The starting design is a 64-residue minibinder with three helices, modelled against the DNA-binding protein YbaB from Nocardioides.

Target sequence: MPEPLAPATPMEQEWERTEVEVESPNGRVRVTLRGDHALTLWVDPTWYATVPVDALESELARTARLAYVERTRAYYRTWSRLAGREMRPATVPASPEQAEYLDRLQDVHAEGSADGGRVVLTMVGLSQFAVTIDPAVLRELDAPAFASVAARAALDCLAAHNRGWQELHAEVYLRNRPARAMSW

Starting binder: SMIPVEEVMDELGPRLSYSNKSFRYIEKAINLIKKKAKEKNGIITPEEKKELKKEIDEIFDEAY

Folding the sequences together gives this model.
Amino acid sequence: MPEPLAPATPMEQEWERTEVEVESPNGRVRVTLRGDHALTLWVDPTWYATVPVDALESELARTARLAYVERTRAYYRTWSRLAGREMRPATVPASPEQAEYLDRLQDVHAEGSADGGRVVLTMVGLSQFAVTIDPAVLRELDAPAFASVAARAALDCLAAHNRGWQELHAEVYLRNRPARAMSW
Amino acid sequence: SMIPVEEVMDELGPRLSYSNKSFRYIEKAINLIKKKAKEKNGIITPEEKKELKKEIDEIFDEAY
């Protein structure tokens, strides 16, 4: 069934212009993420020219984690403003389905890749990130070209993560209760 | 026995990922809860809470 598109709501509009920016711990990587699809990445070209691949992998994974934390904070600030009260991530489950949901969310796996699989970002749950880079990439791409490839892998991973999260939500909250008639 | 409607707000948690589409459905849920709070002067029965949570689930079902 086709579903007509409604106009963007005030919260959607606010989120679309919400931008987070983080810098890696060593200052050599910067990420800007706006909305769902606008990600830019900067890697210091001087550092990139001599960095061992494993150090680049580690710094990028740490940067991805920091960006996700800042995105989460921005999400809850926006939600709090809309709700008119402070909203925070749940620390104590409020229901059995929320307990199952939060527990299983820690195991949602997502992977994004670019450059034919030579740059891969993986994410498990909300806080575990890993980056895998074929060392040939560092020989073949300069820092701006690499940053573009890594940004595509990151966006691909975020999309996969969002899909896995949405599937889990539906499984726990929607499909596990078809006969909950409906407790009217 | 009466329940503060705000309990339903606290129970929403991060039910969907942090995407623009998710915000549409979270916003609908928040507005429904606020409407119920005004209608019921801030408190509901356990049966009304169950119905409200079902309505919220129906909102999120539209996301899929």
């Amino acid at each position: 069934m086709p579903e007509p598109l409604a106009p963007a709501t005030p919260m959607e509009q606010e989120w679309e212009r919400t931008e987070v920016e983080v810098e890696s711990p060593n200052g050599r990587v910067r990420v800007t993420l706006r909305g769902d699809h606008a990600l830019t990445l900067w890697v210091d070209p001087t550092w990139y020219a001599t960095v061992p691949v494993d150090a680049l992998e580690s710094e990028l994974a740490r940067t991805a984690r920091l960006a996700y934390v800042e995105r989460t904070r921005a999400y809850y600030r926006t939600w709090s403003r809309l709700a008119g009260r402070e909203m925070r991530p749940a620390t104590v489950p409020a229901s059995p389905e929320q307990a199952e949901y939060l527990d299983r969310l820690q195991d949602v796996h997502a992977e994004g890749s670019a450059d034919g699989g030579r740059v891969v970002l993986t994410m498990v749950g909300l806080s575990q990130f890993a980056v895998t880079i074929d060392p040939a990439v560092l020989r073949e791409l300069d820092a701006p070209a690499f940053a573009s490839v890594a940004a595509r892998a990151a966006l691909d991973c975020l999309a996969a993560h969002n899909r896995g999260w949405q599937e889990l939500h539906a499984e726990v909250y929607l499909r596990n209760r078809p006969a909950r008639a409906m407790s009217w | 026995s009466m329940i503060p409607v705000e309990e339903v707000m606290d129970e929403l948690g991060p039910r969907l990922s942090y995407s623009n589409k998710s915000f549409r459905y979270i916003e609908k849920a928040i507005n429904l809860i606020k409407k119920k709070a005004k209608e019921k002067n801030g408190i509901i029965t356990p049966e009304e809470k169950k119905e409200l949570k079902k309505e919220i689930d129906e909102i999120f079902d539209e996301a899929y």

The binder's first helix lies along target R85, Y101 and H169, and the following loop reaches target Y76 and W165. Its second helix meets target M11, W15 and W79, while the third sits near target L174 and R180.

All structures and effects on binding here are computed estimates, presumably reasonable but not measured. Each design is made from the parent, the best design so far. Replaced residues are always the binder's, and the partners they touch are the target's.

We begin with R24→M in the second helix. The arginine forms a salt bridge with target E12 and hydrogen bonds to the backbone of A6 and P7. The replacement likely makes a poorer binder than the parent. Methionine still touches E12 but loses those polar interactions, which probably explains the drop.

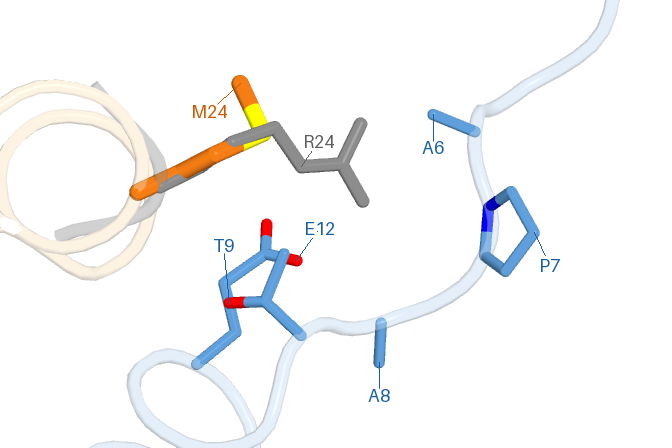
R24→M, with the old side chain gray, the new one orange, and target residues including A6, P7 and E12 blue. Each close-up shows one of several predicted models, with close polar atoms joined by dashes; the text follows the consensus of the predictions, so the two can differ.

R24→E reverses the charge facing target E12, while D61→E lengthens a side chain that grazes L174. Predicted affinity goes down. No reliable pose emerges; repulsion from E12 is plausible, though the replacements cannot be separated.

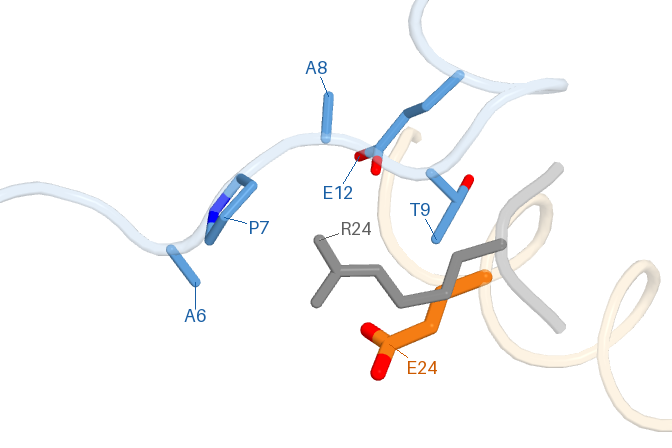
R24→E beside target A6, P7 and E12.

E11→K and R15→L alter the first helix, where E11 touches target A94 and Q98, and R15 hydrogen-bonds to Y101 and H169. Against the parent, the prediction is worse. The pose is uncertain, but leucine could not supply arginine's side-chain hydrogen bonding.

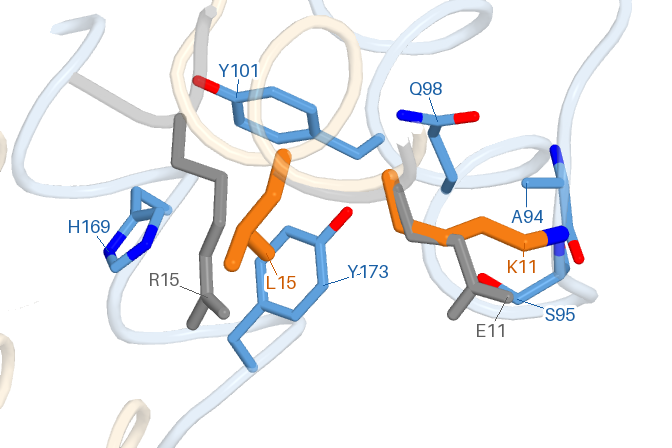
R15→L and E11→K laid onto the parent's pose, near target A94, Q98 and H169.

R15→D, E27→I and Y64→Q replace three hydrogen-bonding residues: R15 and Y64 engage target H169, and E27 engages T9 and M11. This is likely a far poorer binder than the parent. It cannot be placed confidently, perhaps because several polar anchors change together.

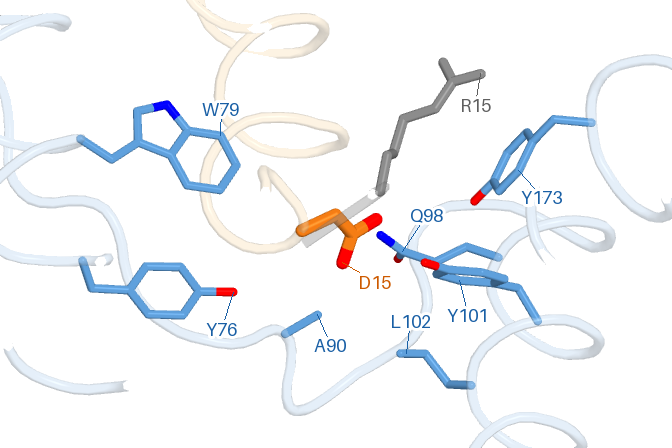
R15→D laid onto the parent's pose, near target Y101 and Y173.

Next come L12→K, F23→V and E51→L. L12 rests on target W79, F23 nestles among M11, W15, Y75 and T78, and E51 has no regular partner. Predicted affinity falls sharply. With no dependable pose, lost hydrophobic packing is only a reasonable guess.

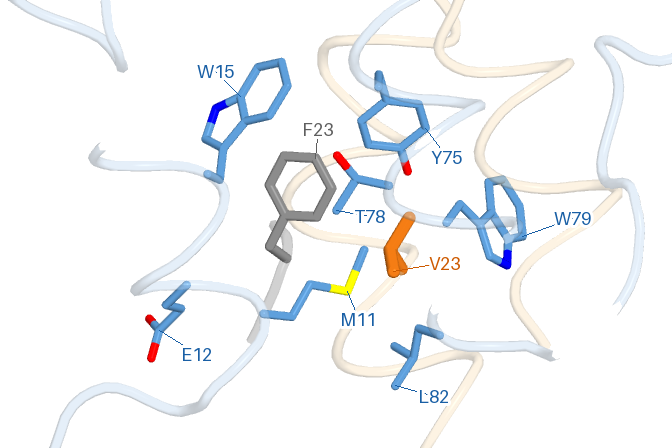
F23→V laid onto the parent's pose, among target M11, W15 and Y75.

S17→A, S22→A and R24→Q change a hydrogen-bond partner of target N162, a faint contact with Q166, and the salt bridge to E12, respectively. The computed result is far worse than the parent, and the pose is unresolved. Every replacement of R24 has accompanied a loss, suggesting that its charge and hydrogen bonds matter.

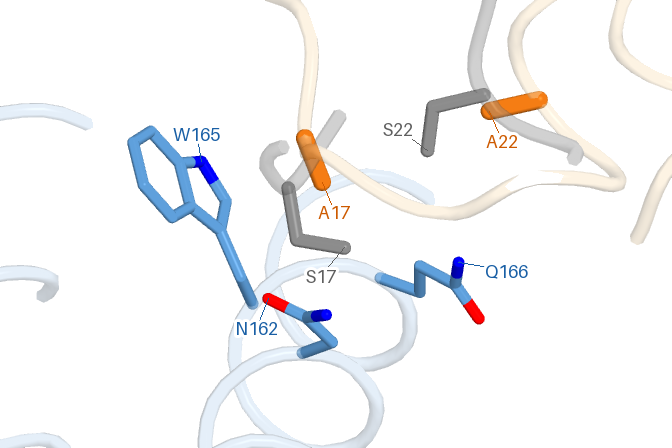
S17→A and S22→A near target N162, W165 and Q166.

Now take G13→K and N20→H. The glycine skims target Y76, W79 and Q98, while the asparagine hydrogen-bonds to W15 and D36. The pair likely gives a poorer binder than the parent. No trustworthy structure is available to explain why.

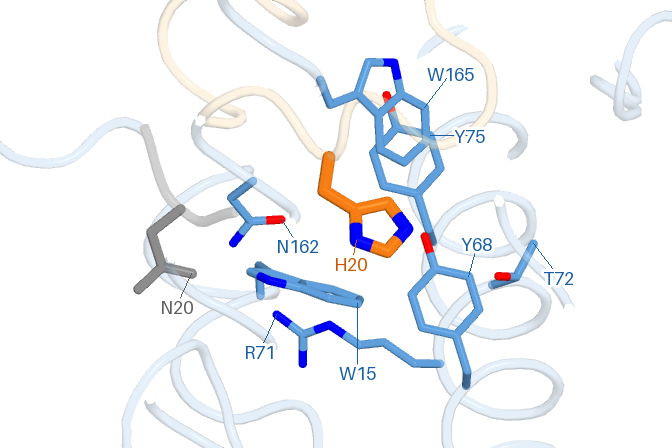
N20→H laid onto the parent's pose, near target W15, R71 and Y75.

F23→W enlarges the ring beside target M11, W15 and Y75, and D61→F adds a ring where aspartate grazes L174. Predicted affinity stays about the same. Tryptophan also reaches E12 and W79, and phenylalanine rests on L174, but contacts lost along the binder's first helix may offset this. The starting design remains the parent.

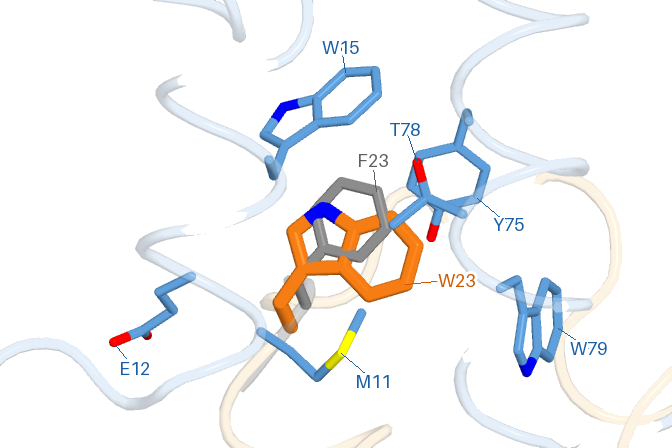
F23→W among target M11, W15, Y75 and W79.

K53→L replaces a third-helix lysine that only brushes target E97. Against the parent, the prediction is better. Leucine has no steady partner, so its own contacts do not explain the gain. The pose shifts, however, and may fit better: binder L16 meets target W79, and binder S17 hydrogen-bonds to the target backbone at A90. This design becomes the parent.

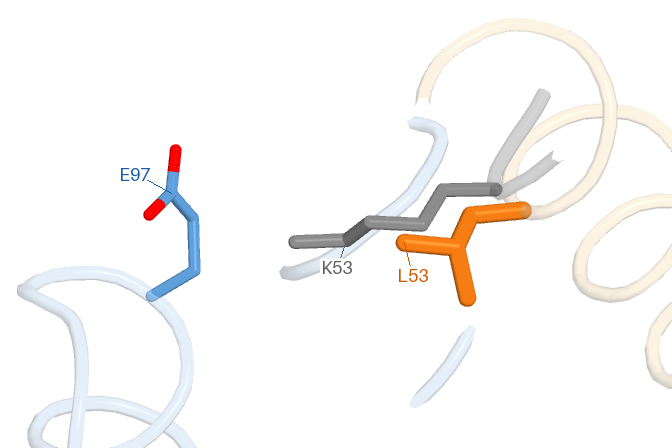
K53→L near target E97.

Y18→N and D57→E follow. In the shifted pose, the loop's Y18 lies against target P89, L105 and L126, and D57 touches L174. This is likely a poorer binder than the parent. Asparagine gains hydrogen bonds and reaches L102 but leaves L105 and L126, while glutamate moves to M182. Polar bonds may compensate poorly for the ring.

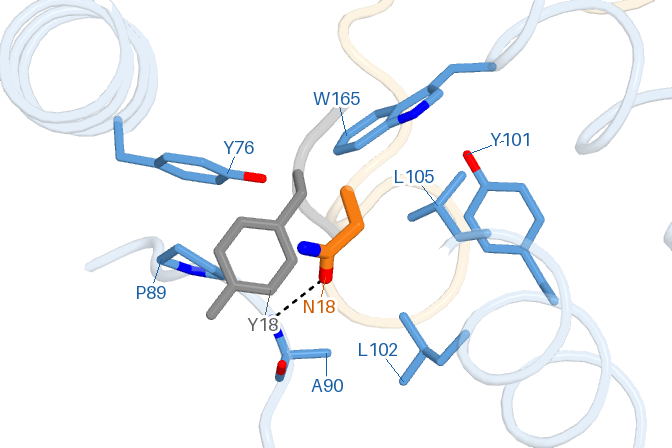
Y18→N near target P89, L102 and L105.

P14→N, replacing a proline that touches target A90, is next paired with Y18→N. Predicted affinity goes down. Binder N14 meets A94 and Q98, and N18 trades the tyrosine's packing partners for L102 and W165. The missing ring is again a suspect.

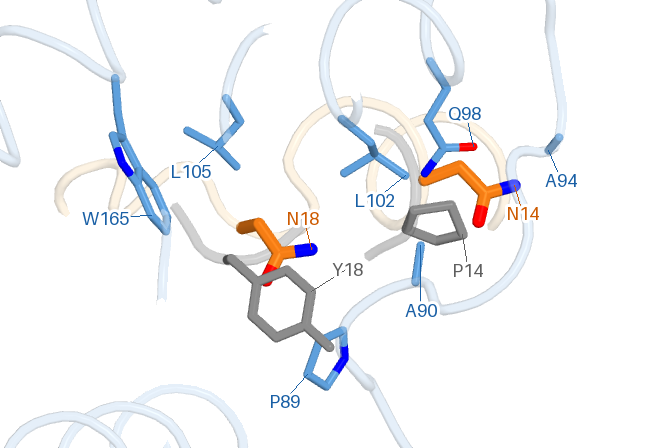
Y18→N and P14→N near target P89, A90, A94 and L102.

P14→Y, S19→A and F23→M alter residues touching target A90, W165 and the W15 pocket, respectively. The computed result is far worse than the parent. Tyrosine extends to A94 and Q98, alanine exchanges W165 for a backbone bond to Y101, and methionine loses W79. Weaker packing against the two tryptophans left behind may contribute.

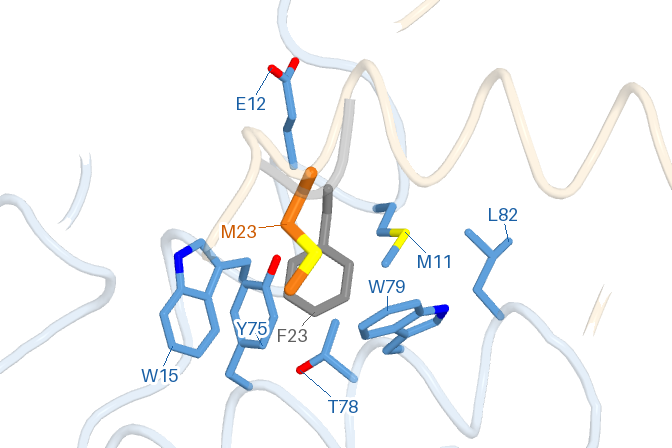
F23→M among target W15, Y75 and W79.

M9→L, E27→F and F60→V span all three helices. M9 touches target R85, E27 hydrogen-bonds to T9, and F60 leans on H169. The design is likely a far poorer binder than the parent. Leucine and valine keep those partners, but phenylalanine cannot make the T9 bond. The pose also shifts, costing the binder loop its bonds to target A90 and Y76, which may add to the loss.

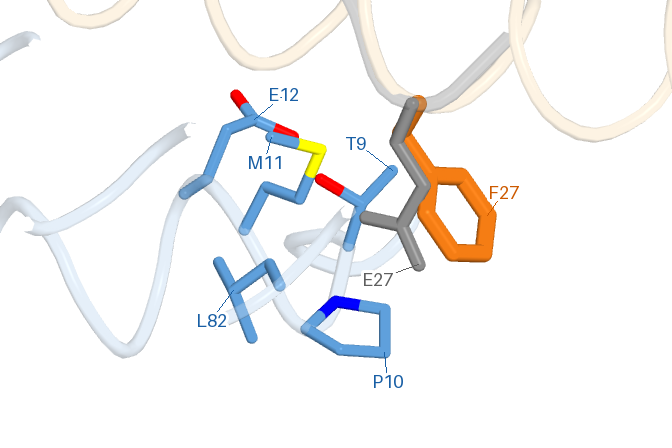
E27→F beside target T9, P10 and M11.

Y18→N now appears alone, removing the ring from target P89, L105 and L126. Predicted affinity falls steeply. Asparagine retains only L126 and the backbone bond to Y76, suggesting that this hydrophobic patch needs a large nonpolar surface. The contacts do not settle why the paired versions lose less.

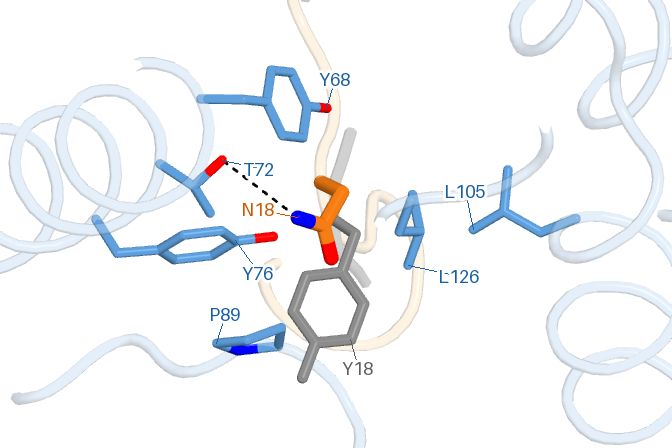
Y18→N near target Y76, P89, L105 and L126.

Consider E11→L, G13→Q and K21→F. E11 now lacks a steady partner, G13 skims target M87 and R88, and K21 touches W165 and hydrogen-bonds to Q166. Against the parent, the prediction is better. Leucine reaches W184, glutamine hydrogen-bonds to the R88 backbone, and phenylalanine lies against W165 and H169. Both the covered aromatic surface and the new bond could help. All three replacements carry forward.

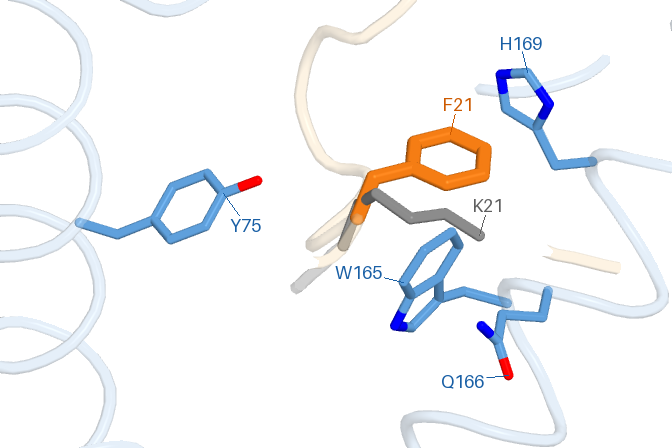
K21→F near target W165, Q166 and H169.

P14→L and Y18→F come next. The proline now touches target A94 and Q98, and the tyrosine sits among P89, L102 and L126. The pair likely makes a better binder than the parent. Leucine adds A90, while phenylalanine keeps the ring's contacts, so the hydroxyl seems dispensable. A salt bridge also appears between binder E6 and target R85. Neither replacement can be credited alone, and both are kept.

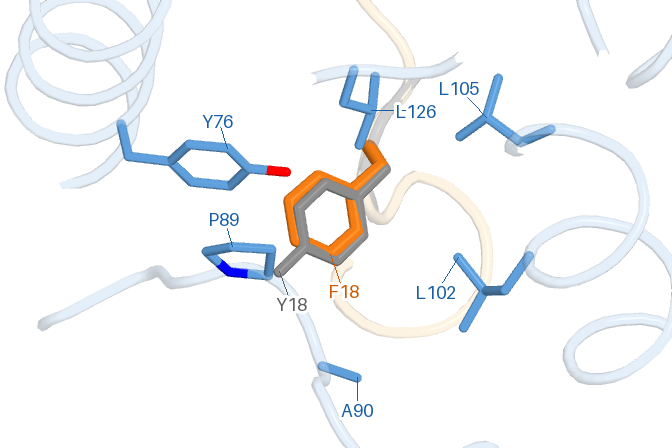
Y18→F among target P89, L102 and L126.

R15→Y, F18→Y and N20→P are made together. R15 hydrogen-bonds to target H169 and S183, F18 occupies the P89 patch, and N20 bonds to Y68, R71 and N162. Predicted affinity drops sharply. Binder Y15 gains R180 but loses S183, Y18 swaps L102 for W165, and proline makes none of asparagine's hydrogen bonds. Since earlier parents carry Y18, the lost bonds seem the likelier cause.

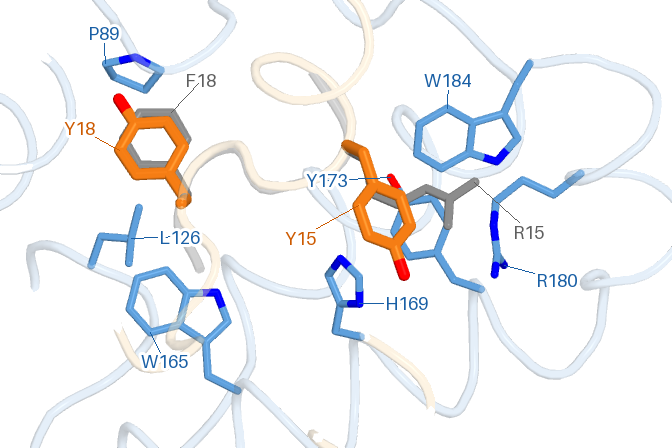
F18→Y and R15→Y near target P89, L126, H169 and W184.

The best design carries E11→L, G13→Q, P14→L, Y18→F, K21→F and K53→L. It is predicted to bind far better than the start, with a confidently modelled interface.

Final binder: SMIPVEEVMDLLQLRLSFSNFSFRYIEKAINLIKKKAKEKNGIITPEEKKELLKEIDEIFDEAY

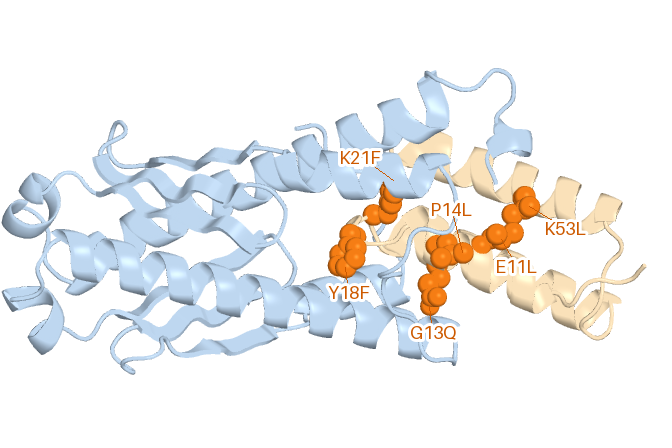
The final complex, with the target pale blue, the binder pale orange, and side chains that differ from the start as orange spheres.

For this target, the predictions favor aromatic side chains at binder position 18, against target P89, L102 and L126, and at 23, among target M11, W15, Y75 and W79. They also favor leucine at 53, which ends up beside target W184. With support only from combined replacements, they favor phenylalanine at 21, leucines at 11 and 14, and glutamine at 13.

Around this largely nonpolar surface, the favored binder keeps its polar anchors: R24 for target E12, E27 for target T9, R15 for target S183, and N20 for target Y68, R71 and N162. The predictions argue most directly against trading the ring at 18 for a small polar side chain or removing the charge at 24. Less directly, they discourage a nonaromatic residue at 23 and the loss of hydrogen bonding at 15, 20 or 27.